# Fitting a helical minibinder to a PhoH-like protein

This site on the PhoH-like protein posed a mixed chemical problem: a binder had to cover a hydrophobic helical surface while accommodating the charges and exposed backbone around it. Computation, rather than measurement, supplied every structure and every verdict on whether binding rose, fell or held.

Target sequence: MRHSNRQARQDRRKDKFSAGRQVTPKAEPELKKPITPKGRFQKDLLNAIHQHQAVFVNAPAGTGKTFVVMSTAIDWLKQGKIDKIILSRPTVGMGNSIGLLPGTIREKFEPFLAALVQVVKDRYGHGFYETQLGCGNIEFVPLEYVRGRSFENAVVIVDEFQNTDIETAYTIMTRTGEGSKLYCLGDISQNDMKSRETGLNWAIEFIDRHELFDFADYVEGTSDDIVRSDLCKAVVKAREKDLEG

Starting binder: GMSEEDKKALEVFIKIMKQFFESEFNFYKAQGASKEALKEFKKEFKELVKKFIKLFGADGDNEEFNDFVDSQPD

A model of the two together, with the target as the first chain:
């Protein structure tokens, strides 16, 4: 196995930021347990992201693909195994007119915001997030700007990858530098590009055809892997509690 | 009625939403989105975030976030 799961060391970053936060290092207990996969898809996904530098995921909404990957990257950032998380999305089809219709904005952003709410409410203390955001260790970058940037000891997460073309997928794969990890998440059935082949399904076929499993993997889920989940129940219950108050 | 944990979680969420909004908004502006489209983007994004703010037990209208969004040049 030539794939590397080398974890980053946190020497430089900890020295810069920990001085102001060391007053209560043990006052903030572990707020959440490590990710426990719910079903075979999530187990396969966790295994893949721990074993490969790049992972491409094709699965429906509701399978937990975004939460699992984000939570794992956050765990690694907390542990000092990586220095930075880059969150990205393609913007194909969001020019002057189409991407700004009211329903379109909700459709494009609501699932991502739901995953973020879950991560913020369920993983680690709030001081951790304030520090990481303040120092730029969690960053949102449009996909077009990910090209040409050097990310060392970083995880790059690209959501909605079914909305990329082949050239974009190829470029992203070739620009992933040493020490960085790339996780591309999507649902081929939600392809808005009307192309016979998107970057997501091309990348999966490309990896399989050329047997690139030393460097990359793919994980697929179906509607059978949709979790009527602790996430869904937690969000609904929190909303019900809010409406009662 | 918000717990201290929920207040702190909301503060983090708002910081994240500011960064996320700024990244997306500036990208659409750089791609040539019209002034009218950018104003509609602001309006729709605030309404979407309001929905999620309520999940923390708040009113949904967050002055810090709304002022930040309204201050972004279109």
């Amino acid at each position: 196995m030539r794939h590397s799961n080398r974890q980053a060391r946190q020497d430089r970053r900890k020295d810069k930021f920990s001085a102001g936060r060391q007053v209560t290092p043990k006052a903030e207990p572990e707020l959440k347990k490590p990710i426990t996969p719910k079903g075979r898809f999530q187990k396969d996904l966790l295994n893949a992201i721990h074993q490969h530098q790049a992972v491409f995921v094709n699965a429906p909404a509701g399978t937990g693909k975004t939460f699992v990957v984000m939570s794992t990257a956050i765990d690694w950032l907390k542990q000092g195994k990586i220095d930075k998380i880059i969150l990205s999305r393609p913007t194909v089809g969001m020019g002057n007119s189409i991407g700004l219709l009211p329903g379109t904005i909700r459709e494009k952003f609501e699932p991502f915001l739901a995953a973020l709410v879950q991560v913020v409410k369920d993983r680690y203390g709030h001081g951790f997030y304030e520090t990481q955001l303040g120092c730029g260790n969690i960053e949102f970058v449009p996909l077009e700007y990910v090209r040409g940037r050097s990310f060392e000891n970083a995880v790059v997460i690209v959501d909605e990858f079914q909305n990329t073309d082949i050239e974009t997928a190829y470029t992203i794969m070739t620009r992933t530098g040493e020490g960085s990890k790339l996780y591309c998440l999507g649902d081929i059935s939600q392809n808005d590009m009307k192309s016979r082949e998107t970057g997501l399904n091309w990348a999966i076929e490309f990896i399989d055809r050329h047997e690139l499993f030393d460097f990359a993997d793919y994980v697929e889920g179906t509607s059978d892997d949709i979790v009527r989940s602790d996430l869904c129940k937690a969000v609904v219950k929190a909303r019900e509690k809010d409406l009662e108050g | 009625g918000m717990s201290e944990e929920d207040k702190k979680a909301l503060e983090v969420f708002i910081k994240i939403m500011k960064q996320f909004f700024e990244s997306e908004f500036n990208f659409y502006k750089a791609q040539g989105a019209s002034k009218e489209a950018l104003k509609e983007f602001k309006k729709e994004f605030k309404e979407l975030v309001k929905k999620f703010i309520k999940l923390f037990g708040a009113d949904g209208d967050n002055e810090e976030f709304n002022d930040f969004v309204d201050s972004q040049p279109d």

Each variant was compared with the parent sequence, the best design up to that point.

## p.Ala9Ile/p.Met17Glu/p.Leu48Tyr

In the binder's first helix, Ala9 hydrogen-bonded through its backbone to target His126, and Met17 touched target Leu113. Leu48, in the second helix, lay against target Phe109, Glu110 and Leu113. The variant was predicted to bind far worse. No reliable pose emerged, but placing a carboxylate beside leucine was a plausible cost.

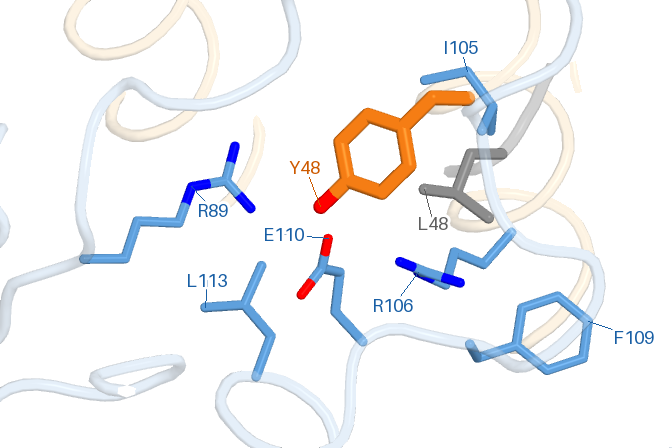
The p.Leu48Tyr edit, with the old side chain gray, the new one orange and target residues, including Phe109, Glu110 and Leu113, blue. The close-ups each come from a single predicted structure, whose polar contacts are dashed; the discussion ignores those that don't recur across predictions.

## p.Val12Ser/p.Ile16Ala

Binder Val12 contacted target Val120, His126 and Tyr129, while Ile16, a turn along, met target Leu116, Leu133 and Phe140. Predicted affinity was much lower. The binder could not be placed with confidence, perhaps because the smaller side chains buried too little nonpolar surface.

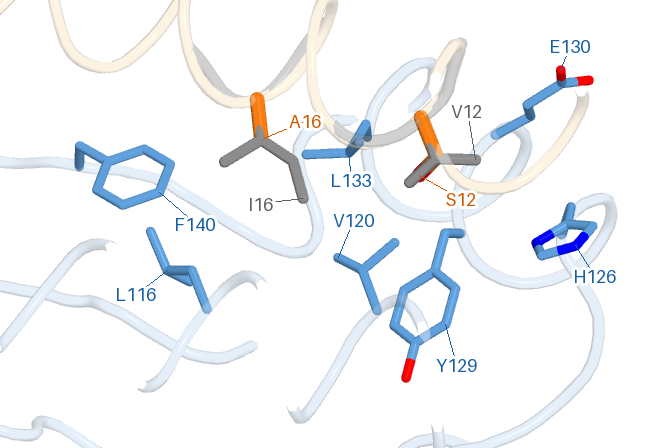
The p.Val12Ser/p.Ile16Ala edits, overlaid on the earlier pose, with target Leu116, Val120 and Phe140.

## p.Phe20Tyr/p.Phe52Glu/p.Phe56Trp

Binder Phe20 sat among target Arg89, Phe109, Phe112, Leu113 and Phe140. On the second helix, Phe52 covered target Glu110, Leu113, Ala114 and Val117, and Phe56 met target Val117 and Lys121. The combination was predicted to be very harmful and gave no dependable pose. A new acid near target Glu110 was one suspect, although either enlarged ring could also have clashed.

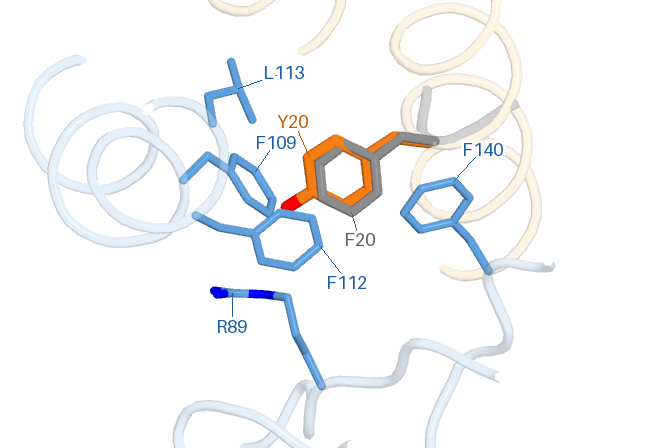
The p.Phe20Tyr edit, overlaid on the earlier pose, with target Phe109, Phe112 and Phe140.

## p.Phe27Trp/p.Phe56Ile

Binder Phe27 rested on target Thr91, Pro142, Glu144 and Tyr145, and binder Phe56 on target Val117 and Lys121. These edits were predicted to diminish binding sharply. Without a trustworthy pose, crowding by tryptophan could not be distinguished from lost aromatic packing.

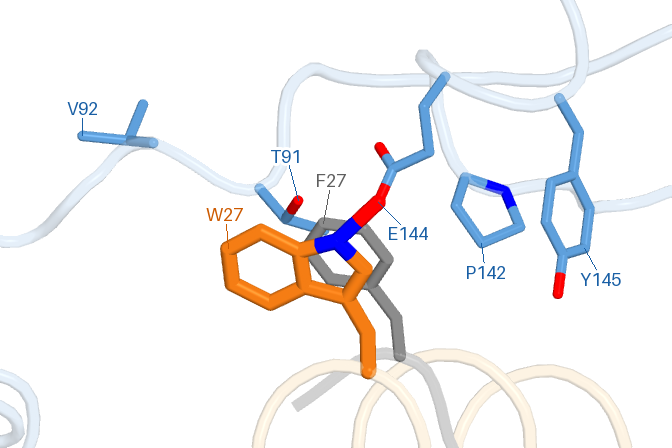
The p.Phe27Trp edit beside target Thr91, Pro142 and Tyr145.

## p.Ser23Asn/p.Glu44Phe

Binder Ser23 hydrogen-bonded to the backbone of target Phe140, and Glu44, on the second helix, touched target Pro102 and Ile105. Predicted binding was far weaker, with no convincing pose. The larger replacements may have fitted poorly so near the target's backbone.

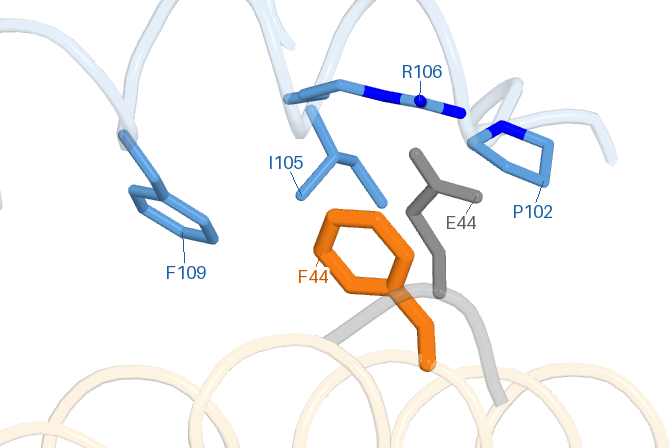
The p.Glu44Phe edit near target Pro102 and Ile105.

## p.Gln19Glu/p.Phe20Leu/p.Gln31Lys

Along the binder's first helix, Gln19 touched target Phe140, Phe20 occupied the target's phenylalanine cluster, and Gln31 grazed target Asn96. The variant was predicted to bind far better and became the parent sequence.

Glu19 kept its predecessor's contact, Leu20 fitted against target Phe109, Phe112 and Phe140, and Lys31 formed a salt bridge with target Glu144. An easier fit among the rings and better charge pairing were both plausible, but no edit was tested alone.

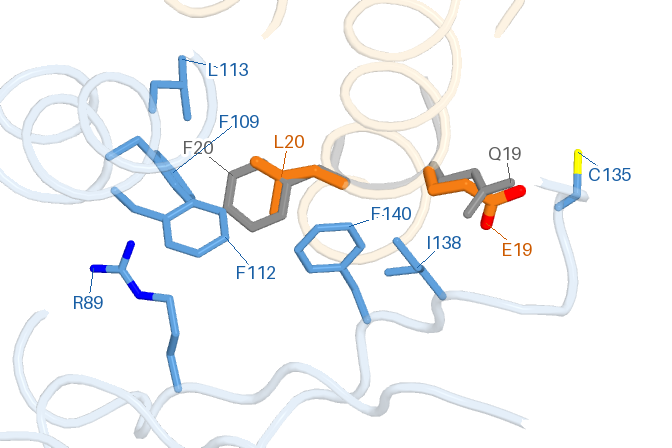
The p.Gln19Glu/p.Phe20Leu edits with target Phe109, Phe112 and Phe140.

## p.Phe27Leu/p.Phe52Tyr

Binder Phe27 spanned target Thr91, Pro142, Glu144 and Tyr145, while binder Phe52 lay along the target helix from Glu110 to Val117. The pair was predicted to be harmless but offered no gain and was not kept. Leu27 retained only target Thr91, and Tyr52 added a hydrogen bond to target Glu110. Losses elsewhere, including binder Lys31's salt bridge, may have offset that bond.

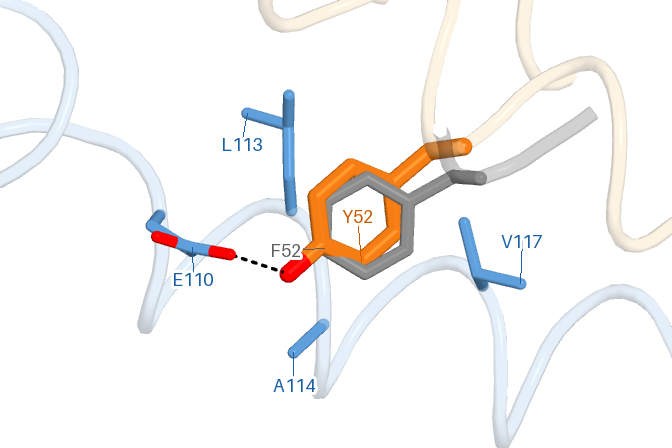
The p.Phe52Tyr edit against target Glu110, Leu113, Ala114 and Val117.

## p.Lys8Ala/p.Glu40Gln

Binder Lys8 only brushed target Tyr124 and Tyr129, and Glu40, on the second helix, had no stable contact. Predicted affinity was higher, and both edits were carried forward. Ala8 stayed peripheral, Gln40 settled against target Leu100, and binder Lys15 gained a hydrogen bond to the backbone of target Cys135. A neutral amide probably cost less than an acid to bury beside leucine, though removing the lysine may also have helped.

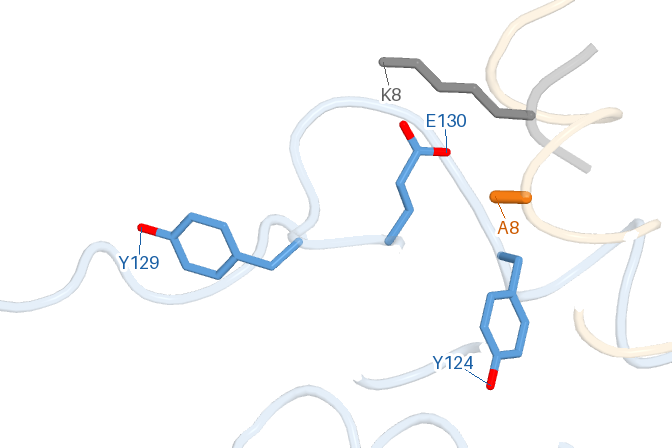
The p.Lys8Ala edit near target Tyr124, Tyr129 and Glu130.

## p.Ile16Leu/p.Phe52Leu/p.Asp74Val

Binder Ile16 now touched target Leu87, Leu116 and Ile138, binder Phe52 still lay along the target helix, and the terminal Asp74 had no regular partner. Predicted binding was essentially unchanged, so the parent sequence stayed. Leu16 met target Ile138 and Phe140, Leu52 kept target Leu113 and Val117, and Val74 remained unengaged. The leucines apparently preserved enough hydrophobic cover.

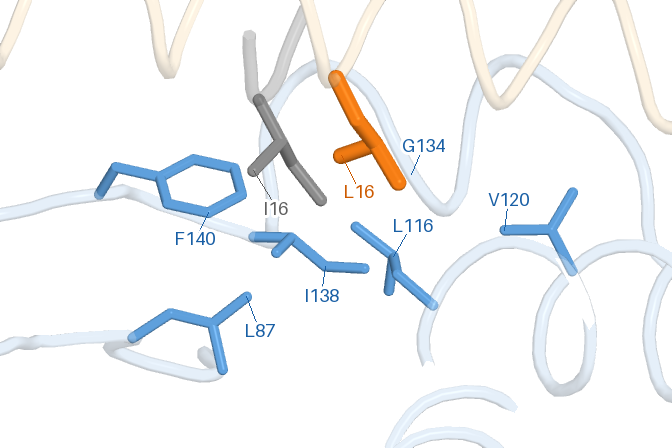
The p.Ile16Leu edit among target Leu87, Leu116, Ile138 and Phe140.

## p.Lys18Gln/p.Glu19Gln/p.Gln40Glu

Binder Lys18 had no lasting contact, Glu19 touched target Glu139 and hydrogen-bonded to the Phe140 backbone, and Gln40 leaned on target Leu100. The edits were predicted to diminish binding greatly. Gln19 kept the backbone bond, but Glu40 only skimmed target Leu100 and Pro102, and binder Lys15 and Glu44 lost hydrogen bonds to target backbone. The two reversions suggested that Glu19, Gln40 or both had contributed to the earlier gains.

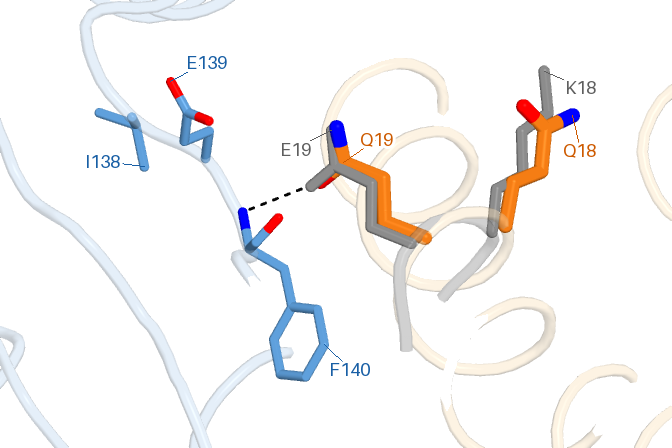
The p.Lys18Gln/p.Glu19Gln edits with target Ile138, Glu139 and Phe140.

## p.Ile16Leu/p.Phe27Ala/p.Ile53Thr

Binder Ile16 contacted target Leu87, Leu116 and Ile138, Phe27 by now reached only target Thr91, and the second helix's Ile53 made no consistent contact. The set was predicted to boost binding and entered the parent sequence.

Leu16 met target Leu87, Ile138 and Glu139, and Ala27 still touched target Thr91. Binder Glu24 also reached that threonine, while binder Tyr28 gained a hydrogen bond to the backbone of target Asn96. Removing the ring may have let its neighbours approach the target loop, although the edits' effects were not separated.

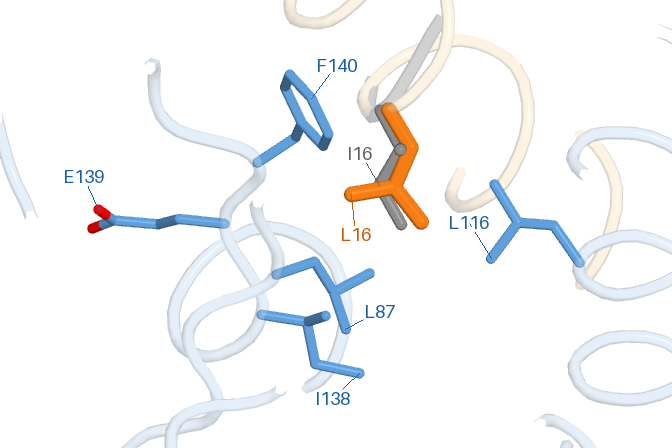
The p.Ile16Leu edit beside target Leu87, Ile138 and Glu139.

## p.Glu11Lys/p.Asn26Asp/p.Asp67Asn

Binder Glu11 made glancing contact with target Cys135, while binder Asn26 and the third helix's Asp67 had no steady partners. Predicted affinity held about level, and the edits were dropped. Lys11 reached target Cys135 more fully, but this peripheral contact seemed to add little.

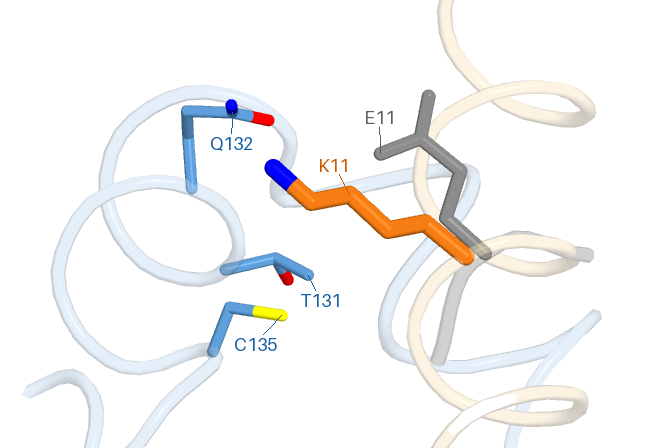
The p.Glu11Lys edit near target Thr131, Gln132 and Cys135.

## p.Lys39Glu/p.Asp67Asn

Neither Lys39, on the binder's second helix, nor Asp67, on its third, engaged the target consistently. The edits were predicted to be neutral and were not retained. Both replacements also stayed off the interface, which likely explained the result.

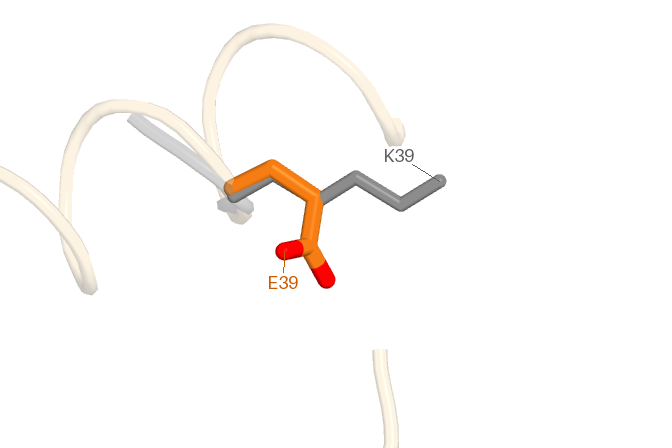
The p.Lys39Glu edit, with no target residue near enough to draw.

## p.Glu19Arg/p.Leu20Val/p.Ala37Leu

Binder Glu19 hydrogen-bonded to the backbone of target Phe140, Leu20 sat in the phenylalanine cluster, and Ala37, on the second helix, touched target Gly99. The variant was predicted to bind much worse. In a shifted pose, Arg19 lost the hydrogen bond, Val20 reached only target Phe140, and Leu37 met target Leu100. Valine was perhaps too short to span the cluster, though either larger replacement could have displaced the binder.

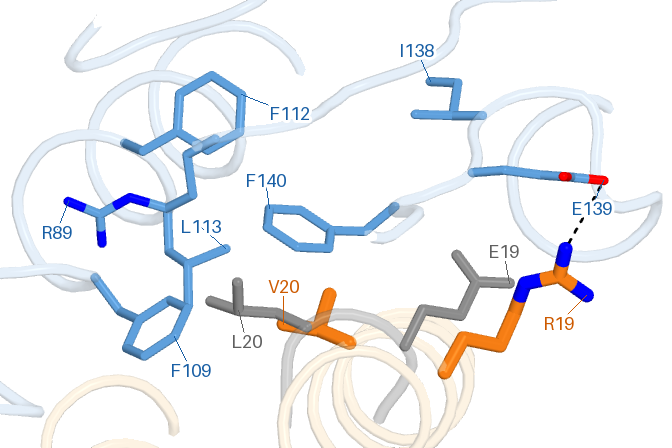
The p.Glu19Arg/p.Leu20Val edits with target Phe109, Phe112, Glu139 and Phe140.

## p.Phe13Ile/p.Lys15Tyr/p.Ala37Tyr

Binder Phe13 covered target Leu113 and Val117, Lys15 hydrogen-bonded to the backbone of target Cys135 and Ile138, and Ala37 faced target Gly99. Together the edits were predicted to be harmful.

The binder moved: Ile13 met target Leu116, Val117 and Val120, Tyr15 touched target Phe17, Cys135 and Gly136, and Tyr37 spread over target Gly99, Leu100 and Ile105. The new packing apparently did not repay the displacement and the loss of lysine's hydrogen bonds.

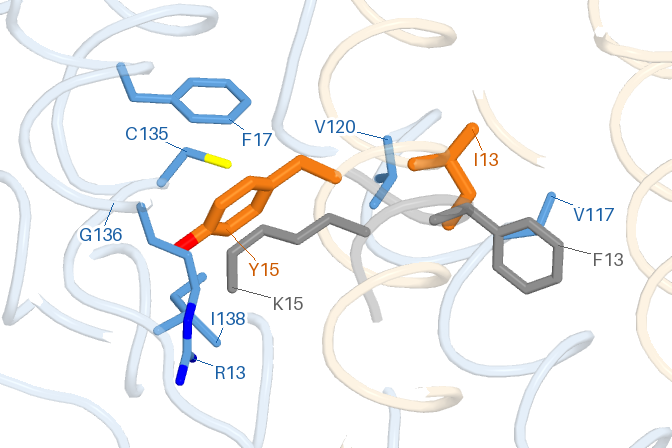
The p.Phe13Ile/p.Lys15Tyr edits with target Phe17, Val117, Val120 and Cys135.

## The accumulated edits

The best design carried p.Lys8Ala/p.Ile16Leu/p.Gln19Glu/p.Phe20Leu/p.Phe27Ala/p.Gln31Lys/p.Glu40Gln/p.Ile53Thr. It was predicted to bind far better than the start, with a confidently modelled interface.

Final binder: GMSEEDKAALEVFIKLMKELFESEFNAYKAKGASKEALKQFKKEFKELVKKFTKLFGADGDNEEFNDFVDSQPD

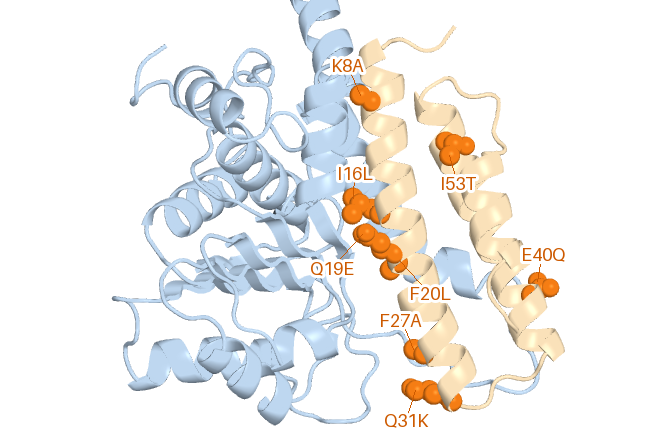
The final complex, with the target pale blue, the binder pale orange and side chains that differ from the start as orange spheres.

The predictions favored a hydrophobic binder face: Val12, Phe13, Met17, Phe45, Leu48, Phe52 and Phe56 over the target's Phe109 to Val120 stretch, Leu16 against target Leu87 and Ile138, and Leu20 in the phenylalanine cluster. Binder position 52 tolerated tyrosine or leucine, and position 27 needed no ring.

Around that face they favored polar side chains able to bond to target backbone, namely binder Lys15, Glu19, Glu24, Tyr28 and Glu44, along with neutral Gln40 beside target Leu100. Charge edits away from the interface offered little.

Because the edits came in groups, the cautions remained inferences. The predictions disfavored variants that put acids on the hydrophobic face, shrank binder positions 12 and 16, trimmed position 20 to valine, enlarged positions 27 or 37, or replaced the backbone-binding residues Lys15, Glu19 or Glu44.